# Designing a minibinder against CsaA

The site addressed here, on the export-related chaperone CsaA, poses a problem of mixed chemistry. Branched hydrophobic side chains lie among charged ones on a set of strands, next to a loop of glycines and glutamates. A binder has to cover the nonpolar parts without stranding charges that would otherwise be surrounded by water.

Target sequence: MATIDDFKKLDIRVGKIIVVEDFPEARKPAFKITIDFGEEIGLKKSSAQVIKYYKKGDLMGRLVLGVVNFPPRQIGPFISETLTLGVPDLEGDCILIKPDGENAVIGGKLF

The starting design is a helical minibinder of 90 residues: GGSSAAALLAKRSKRYAKRLLEALIKSENASEELKKYYVEAIISAALKVIEKNPKEGLELFEEAMAKLPKDSPAYKLIKEAYEEAKRRVQ

Co-folded model of the target and the binder:
Amino acid sequence: MATIDDFKKLDIRVGKIIVVEDFPEARKPAFKITIDFGEEIGLKKSSAQVIKYYKKGDLMGRLVLGVVNFPPRQIGPFISETLTLGVPDLEGDCILIKPDGENAVIGGKLF
Amino acid sequence: GGSSAAALLAKRSKRYAKRLLEALIKSENASEELKKYYVEAIISAALKVIEKNPKEGLELFEEAMAKLPKDSPAYKLIKEAYEEAKRRVQ
Repeated sequence: MATIDDFKKLDIRVGKIIVVEDFPEARKPAFKITIDFGEEIGLKKSSAQVIKYYKKGDLMGRLVLGVVNFPPRQIGPFISETLTLGVPDLEGDCILIKPDGENAVIGGKLF
Repeated sequence: GGSSAAALLAKRSKRYAKRLLEALIKSENASEELKKYYVEAIISAALKVIEKNPKEGLELFEEAMAKLPKDSPAYKLIKEAYEEAKRRVQ
């Protein structure tokens, strides 16, 4: 059974996608994204398997939620520094999570 | 600690601004709105550096101006902020 202490171990923040690059080395179709989590946390890179619903233009400037306190994870030559959060559609493909409100703060912590 | 904590915060702001500048330079297909976001965040971070170390903060503005096309909107906005910041320091 999970507790509130388990929830508090995750550091999940609002970020803004500011760079999107092709990721040809990826095993499954994906983008490399750079996310600005604000001055305290800084910029972090992630891969995102979001090709079904998102072109590069849909991602640029988009707010997302990401876990920022996982150890870096190597994916081929790419080092992933954050886990960008999503939920599945009916086929299991990723739909990104973002804050509902327009005034969400970059670097704001999920609670 | 006091001065040690302030020095660490200024170093963090400087690193953040430099990384945003790199992102701005490499983001040819960013919208004008997103480019403005980069620029405003760079300026805000550089002004925080100025509060703790005026020389380093002004140098950060100068680095940004040197790396951007002089006819770009990003350059113009940063130059305006730089000249204002320079007046306040002097």

Every structure and every effect on binding described here comes from computation, not measurement. Each round makes one substitution in the binder and compares it with the reference, the best design up to that point, which is initially the starting design.

## Round 1: L9A

Binder Leu9, in helix 1, has no stable contact with the target. Shortening it to alanine leaves predicted binding about the same. Alanine makes no contact either, so the interface seems to have no use for the extra carbons. The reference keeps leucine.

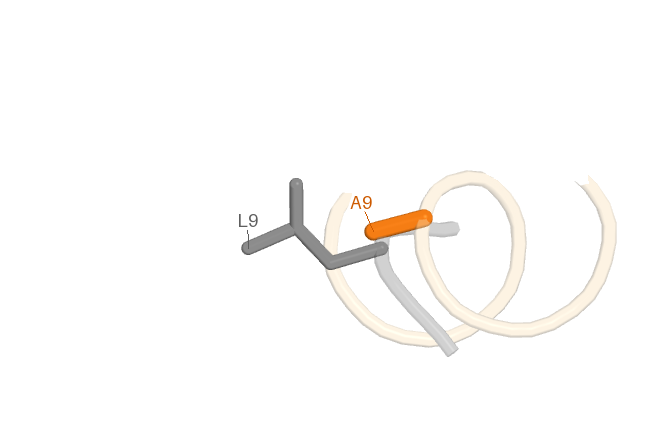
L9A, with no target residue near enough to draw; close-ups show the old side chain in gray, the new one in orange and target residues in blue. In every panel, a dashed line is a polar contact in that particular model; a bond that most other predictions lack is treated as absent in the text.

## Round 2: Y16H

Binder Tyr16, in helix 1, hydrogen-bonds to target Asp36 and lies against Asp36, Gly38, Glu39 and Gly42. With histidine here, predicted binding is essentially unchanged, and tyrosine stays.

Histidine preserves the hydrogen bond and the packing on Gly38, Glu39 and Gly42, though a few contacts elsewhere drop out. Glycines leave the backbone exposed, and either flat, polar ring can plausibly rest on it while reaching the aspartate.

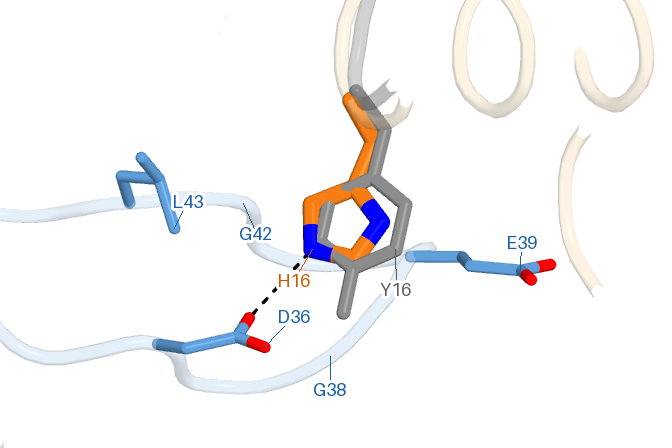
Y16H with target Asp36, Gly38, Glu39, Gly42 and Leu43.

## Round 3: R12K

Binder Arg12, in helix 1, rests against target Glu40. Exchanging it for lysine has no clear effect on predicted binding, and the reference stands. Lysine only grazes Glu39 and Glu40, which suggests that arginine's packing matters little. Both residues are positive, so the value of the charge remains untested.

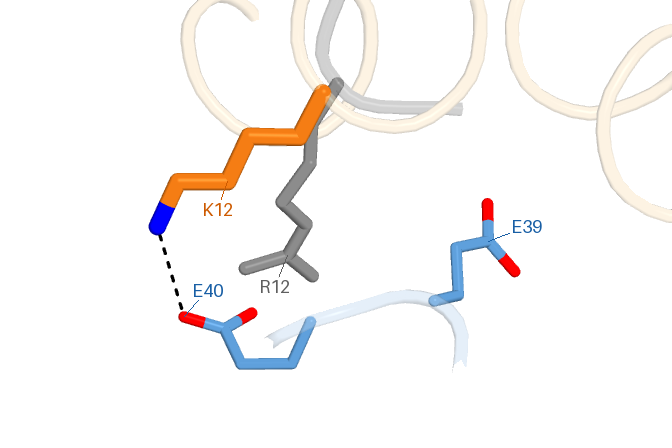
R12K with target Glu39 and Glu40.

## Round 4: L34A

Binder Leu34, in helix 2, packs against target Met60 and Gly61. Alanine at this position is predicted to impair binding severely and is not adopted.

The methyl group makes no stable contact, and binder Ser27 loses its hydrogen bond to the backbone of target Ile18. The likely cost is leaving uncovered a hydrophobic patch that leucine is long enough to reach.

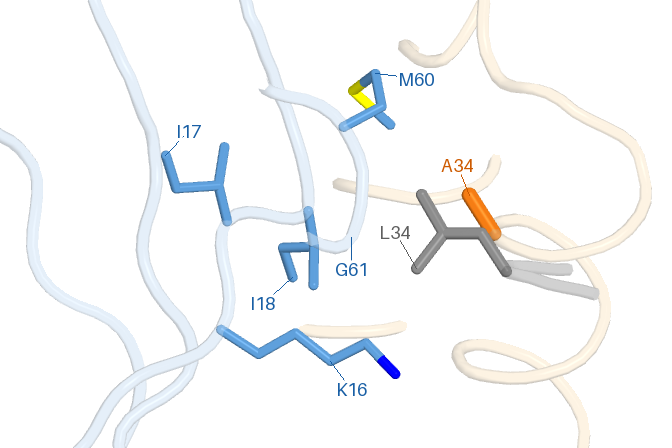
L34A with target Lys16, Ile17, Ile18, Met60 and Gly61.

## Round 5: A45K

Binder Ala45, in helix 2, just brushes target Glu39. A lysine here leaves predicted binding level with the reference, which keeps alanine.

Lys45 of the binder packs on Glu39 and forms a salt bridge with it, but binder Lys48 loses its own bridge to that glutamate. One ion pair appears simply to replace another.

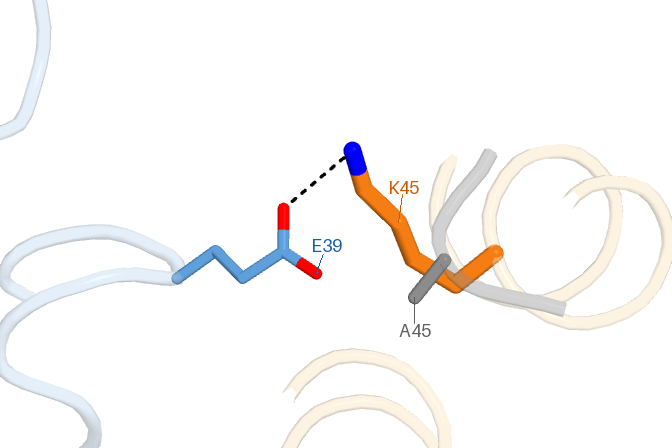
A45K with target Glu39.

## Round 6: A23L

Binder Ala23, in helix 1, sits against target Ile18. When it becomes leucine, predicted binding is weaker, so alanine remains.

Leucine touches both Ile18 and Val19, while binder Ser27 loses its hydrogen bond to Ile18 and binder Leu34 loses contact with target Gly61. The larger side chain may prop the binder away from the surface, offsetting its added hydrophobic contact.

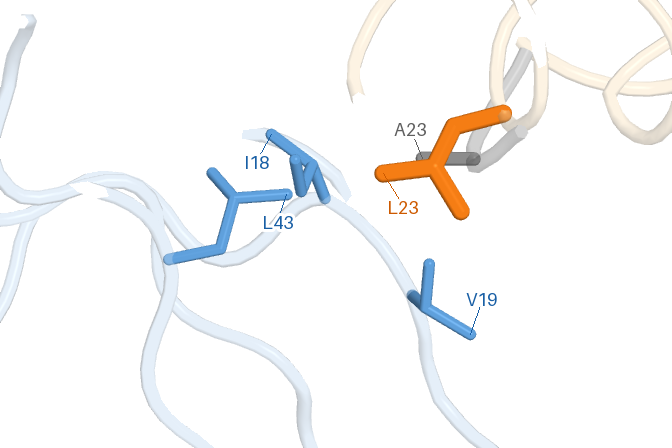
A23L with target Ile18, Val19 and Leu43.

## Round 7: Y16S

Binder Tyr16, which bonds to target Asp36 and covers the Gly38 to Gly42 loop, is replaced by serine. Predicted binding is much weaker, and the substitution is dropped.

Serine only skims Gly42 and Leu43, and binder Ser13 loses its hydrogen bond to target Glu39. Serine has a hydroxyl but apparently lacks the reach and surface area that tyrosine and histidine share.

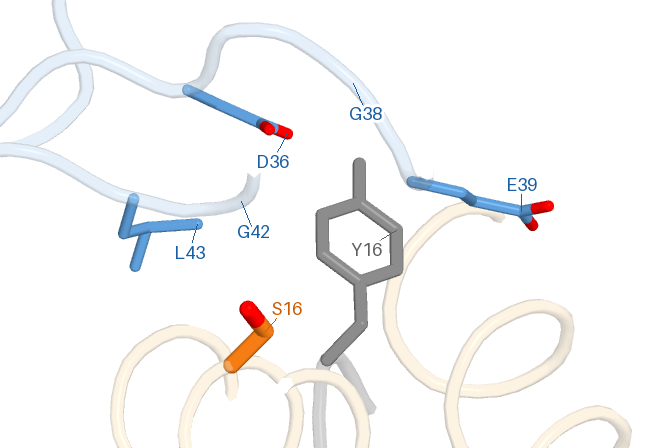
Y16S with target Asp36, Gly38, Glu39, Gly42 and Leu43.

## Round 8: S13L

Binder Ser13, in helix 1, donates a hydrogen bond to target Glu39. Leucine in its place is predicted to improve binding, and S13L enters the reference.

Leucine packs against Glu39, as binder Lys48 now does too, although the Ser27 hydrogen bond to target Ile18 disappears. Glutamate has a nonpolar stem, and covering it may be worth more than an exposed hydrogen bond that competes with water. Leucine also favors a helix more than serine does.

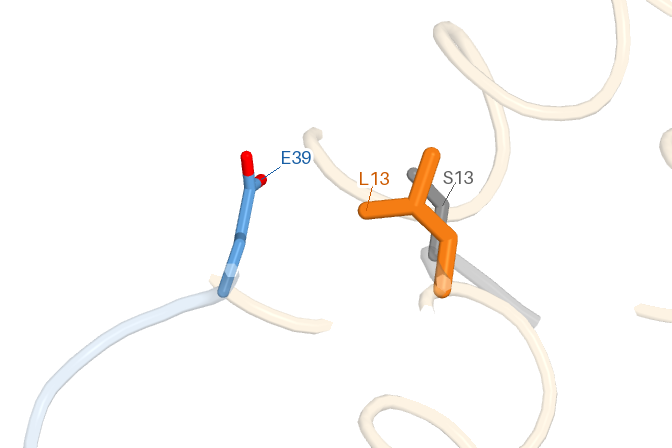
S13L with target Glu39.

## Round 9: L47M

Binder Leu47, in helix 2, has no lasting contact with the target. Methionine makes little difference to predicted binding and is not retained. It also stays off the target, and one hydrophobic residue seems to serve as well as the other.

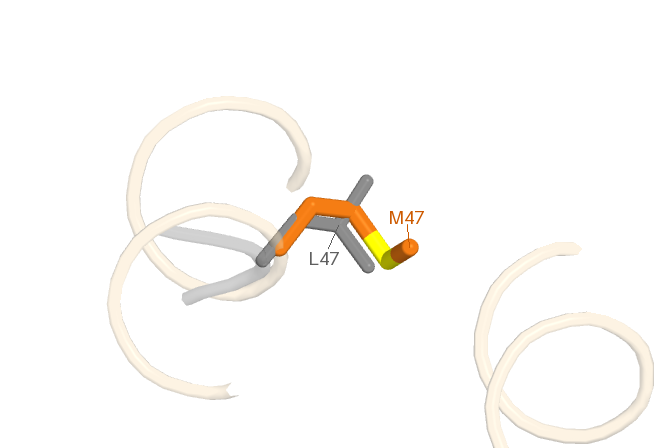
L47M, with no target residue close enough to show.

## Round 10: L8R

Binder Leu8, in helix 1, makes no stable target contact. Changing it to arginine is predicted to impair binding, so leucine stays. Arginine makes none either, and the contacts do not explain the result.

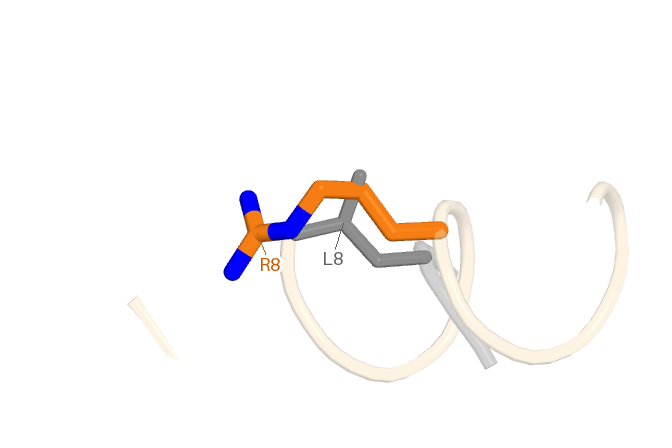
L8R, with no target residue within drawing distance.

## Round 11: Y38M

Binder Tyr38, in helix 2, packs on target Ile18 and hydrogen-bonds to its backbone. Predicted binding is stronger with methionine, and the reference now carries both S13L and Y38M.

Methionine gives up the hydrogen bond but keeps the packing. Binder Ala23 regains contact with Ile18, and binder Ser27 again bonds to its backbone. A slimmer, flexible side chain may let these neighbors settle around the isoleucine. The predicted gain comes despite binder Lys26 approaching the similarly charged target Lys45.

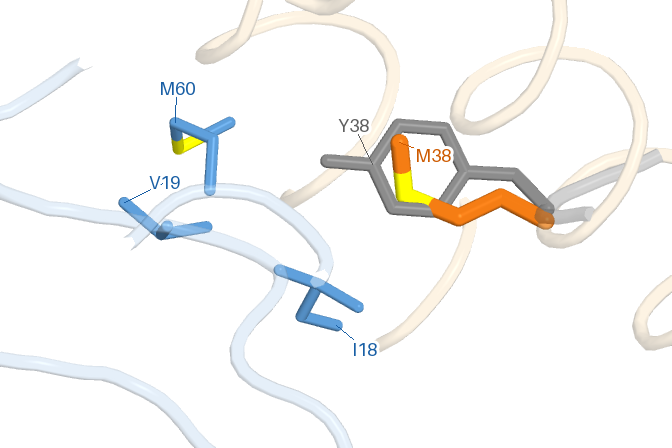
Y38M with target Ile18, Val19 and Met60.

## Round 12: Y16S

In the current reference, binder Tyr16 touches target Leu43 as well as Asp36 and the glycine-rich loop. Serine is again predicted to impair binding sharply, and tyrosine is kept.

Only a glancing contact with Gly42 remains. Binder Arg19 gains a salt bridge to target Glu81, and binder Ser44 a hydrogen bond to target Glu39, but these evidently cannot make up for the ring.

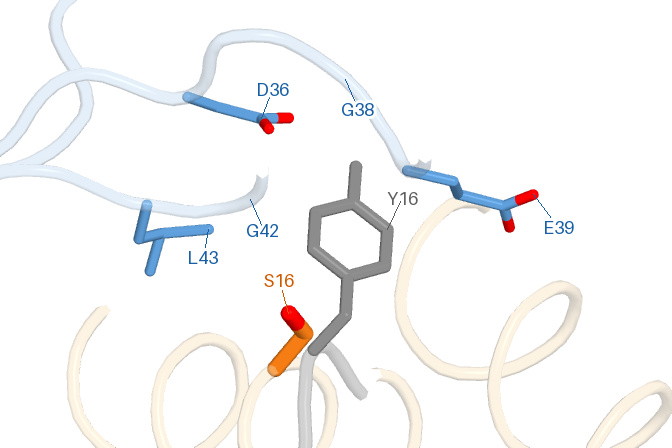
Y16S with target Asp36, Gly38, Glu39, Gly42 and Leu43.

## Round 13: Y16R

Binder Tyr16, with its bond to target Asp36 and its packing from there to Leu43, is changed to arginine. The result is weaker predicted binding, and the reference is unchanged.

Arginine forms a salt bridge with Asp36, bonds to the Gly38 backbone and packs on Gly38 and Glu39, but leaves Gly42 and Leu43 uncovered. Taken with histidine and serine, this suggests that a ring spanning the loop matters more than a complementary charge.

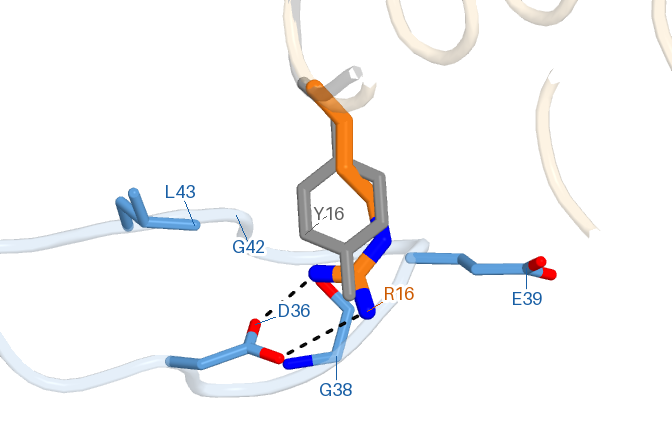
Y16R with target Asp36, Gly38, Glu39, Gly42 and Leu43.

## Round 14: P73N

Binder Pro73, in helix 4, has no steady contact with the target. Predicted binding holds about constant with asparagine, which is not carried forward. The new side chain also stays clear of the interface, probably explaining the indifference.

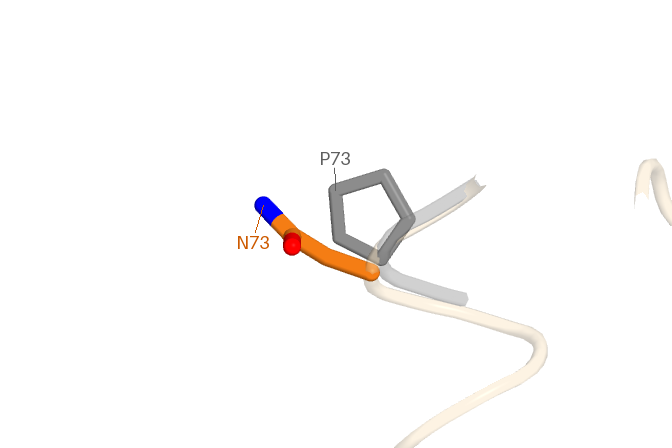
P73N, with no target residue near enough to appear.

## Round 15: L34N

Binder Leu34 now packs on target Ile18 as well as Met60 and Gly61. Asparagine here is predicted to impair binding, and leucine remains.

The amide only lightly touches Lys16, Met60 and Gly61. Asparagine is branched like leucine but polar, so together with the alanine result it points to a need for hydrophobic bulk.

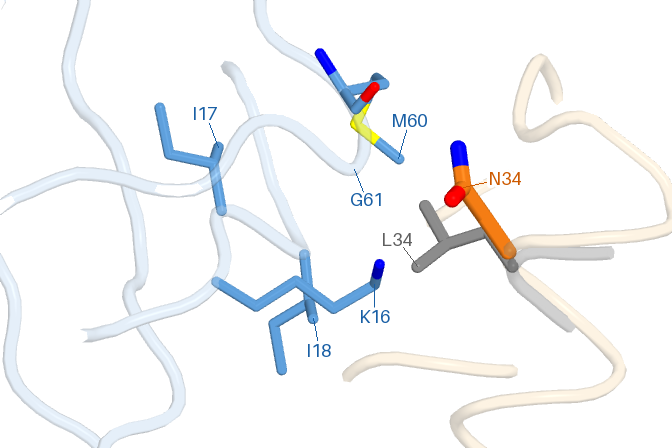
L34N with target Lys16, Ile17, Ile18, Met60 and Gly61.

## Round 16: L9A

Binder Leu9, still without a stable target contact, is replaced by alanine in the current reference. As in round 1, predicted binding scarcely moves. Alanine stays out of the interface, and the substitution is set aside.

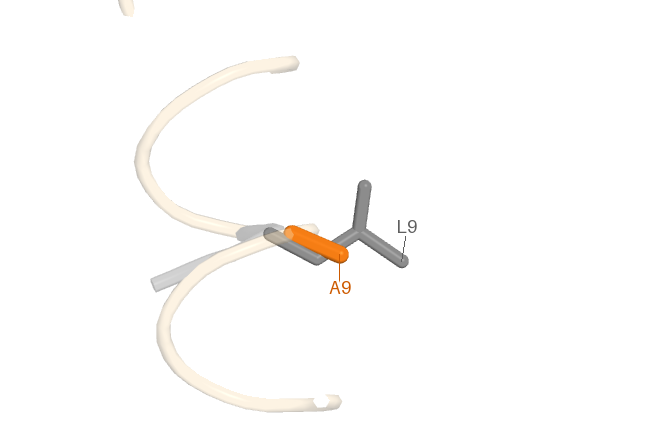
L9A, with no target residue close enough to draw.

## Round 17: S4E

Binder Ser4, near the start of helix 1, does not engage the target. Glutamate leaves predicted binding much as it was, so serine stays. The added charge finds no target partner and is probably too remote to matter.

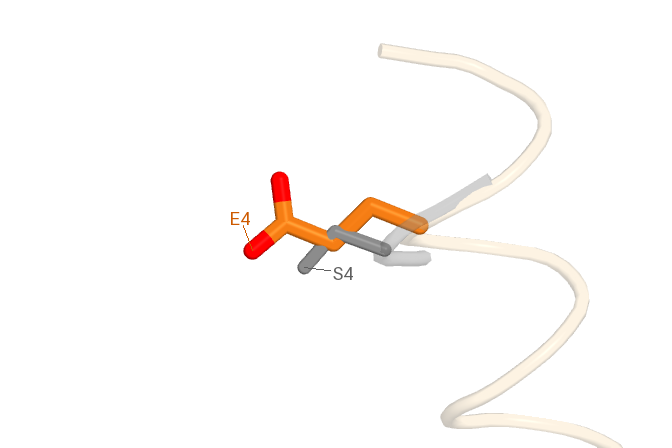
S4E, with no target residue in range to be shown.

## Round 18: L8R

Binder Leu8, which still lacks a stable target contact, is changed to arginine, this time alongside Met38. Predicted binding is about equal to that of the reference, which is retained. Arginine again makes no contact. The penalty of round 10 does not recur, so it may depend on the background or reflect variation in the prediction.

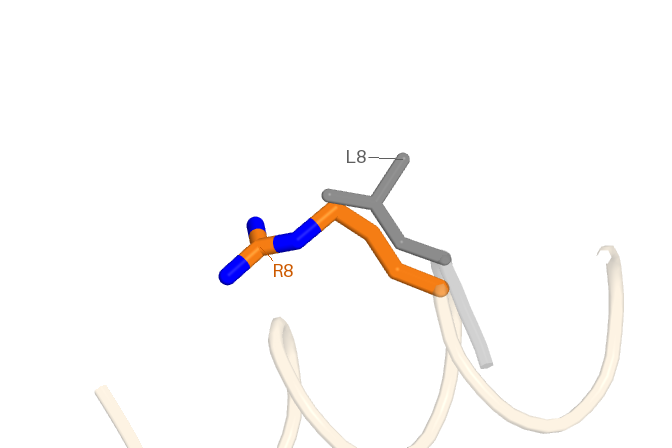
L8R, with no target residue near enough to draw.

## The resulting design

The best design carries S13L and Y38M: GGSSAAALLAKRLKRYAKRLLEALIKSENASEELKKYMVEAIISAALKVIEKNPKEGLELFEEAMAKLPKDSPAYKLIKEAYEEAKRRVQ

Its predicted binding is much stronger than that of the starting design, and its interface is modelled with confidence.

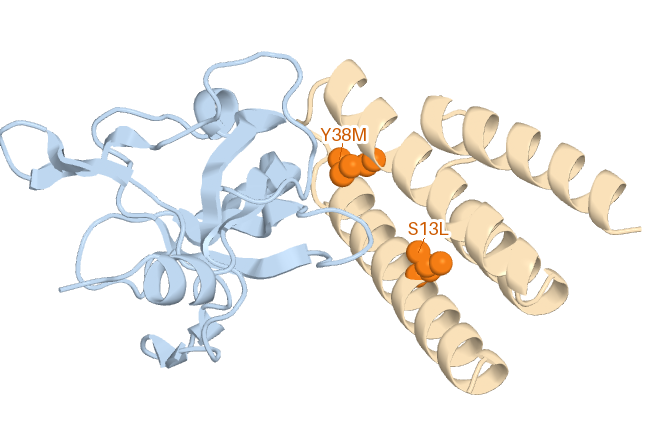
The whole final complex, with the target pale blue, the binder pale orange and the side chains that differ from the start as orange spheres.

## What the predictions favor at this site

On the target's strands, the predictions favor close nonpolar packing around Ile18, extending to nearby Met60 and Gly61. Binder position 34 wants a sizable hydrophobic residue such as leucine, position 38 prefers methionine to tyrosine, and position 23 does better with alanine than with leucine.

At target Asp36 and the loop beyond it, they favor a flat ring that can hydrogen-bond at binder position 16, either tyrosine or histidine. Beside target Glu39, leucine is preferred to serine at position 13. The modelled interface also has binder Tyr37 on target Lys16 and Asp36, binder Arg19 and Leu20 on target Leu43, and salt bridges from binder Lys26 and Lys48 to target Glu21 and Glu39, though none of these binder residues is varied.

Avoid shrinking positions 16 or 34, making 34 polar, or crowding 23. Extra charge pairs with the acidic residues bring no predicted benefit in these rounds, whereas both retained substitutions give up a hydrogen bond in favor of nonpolar packing.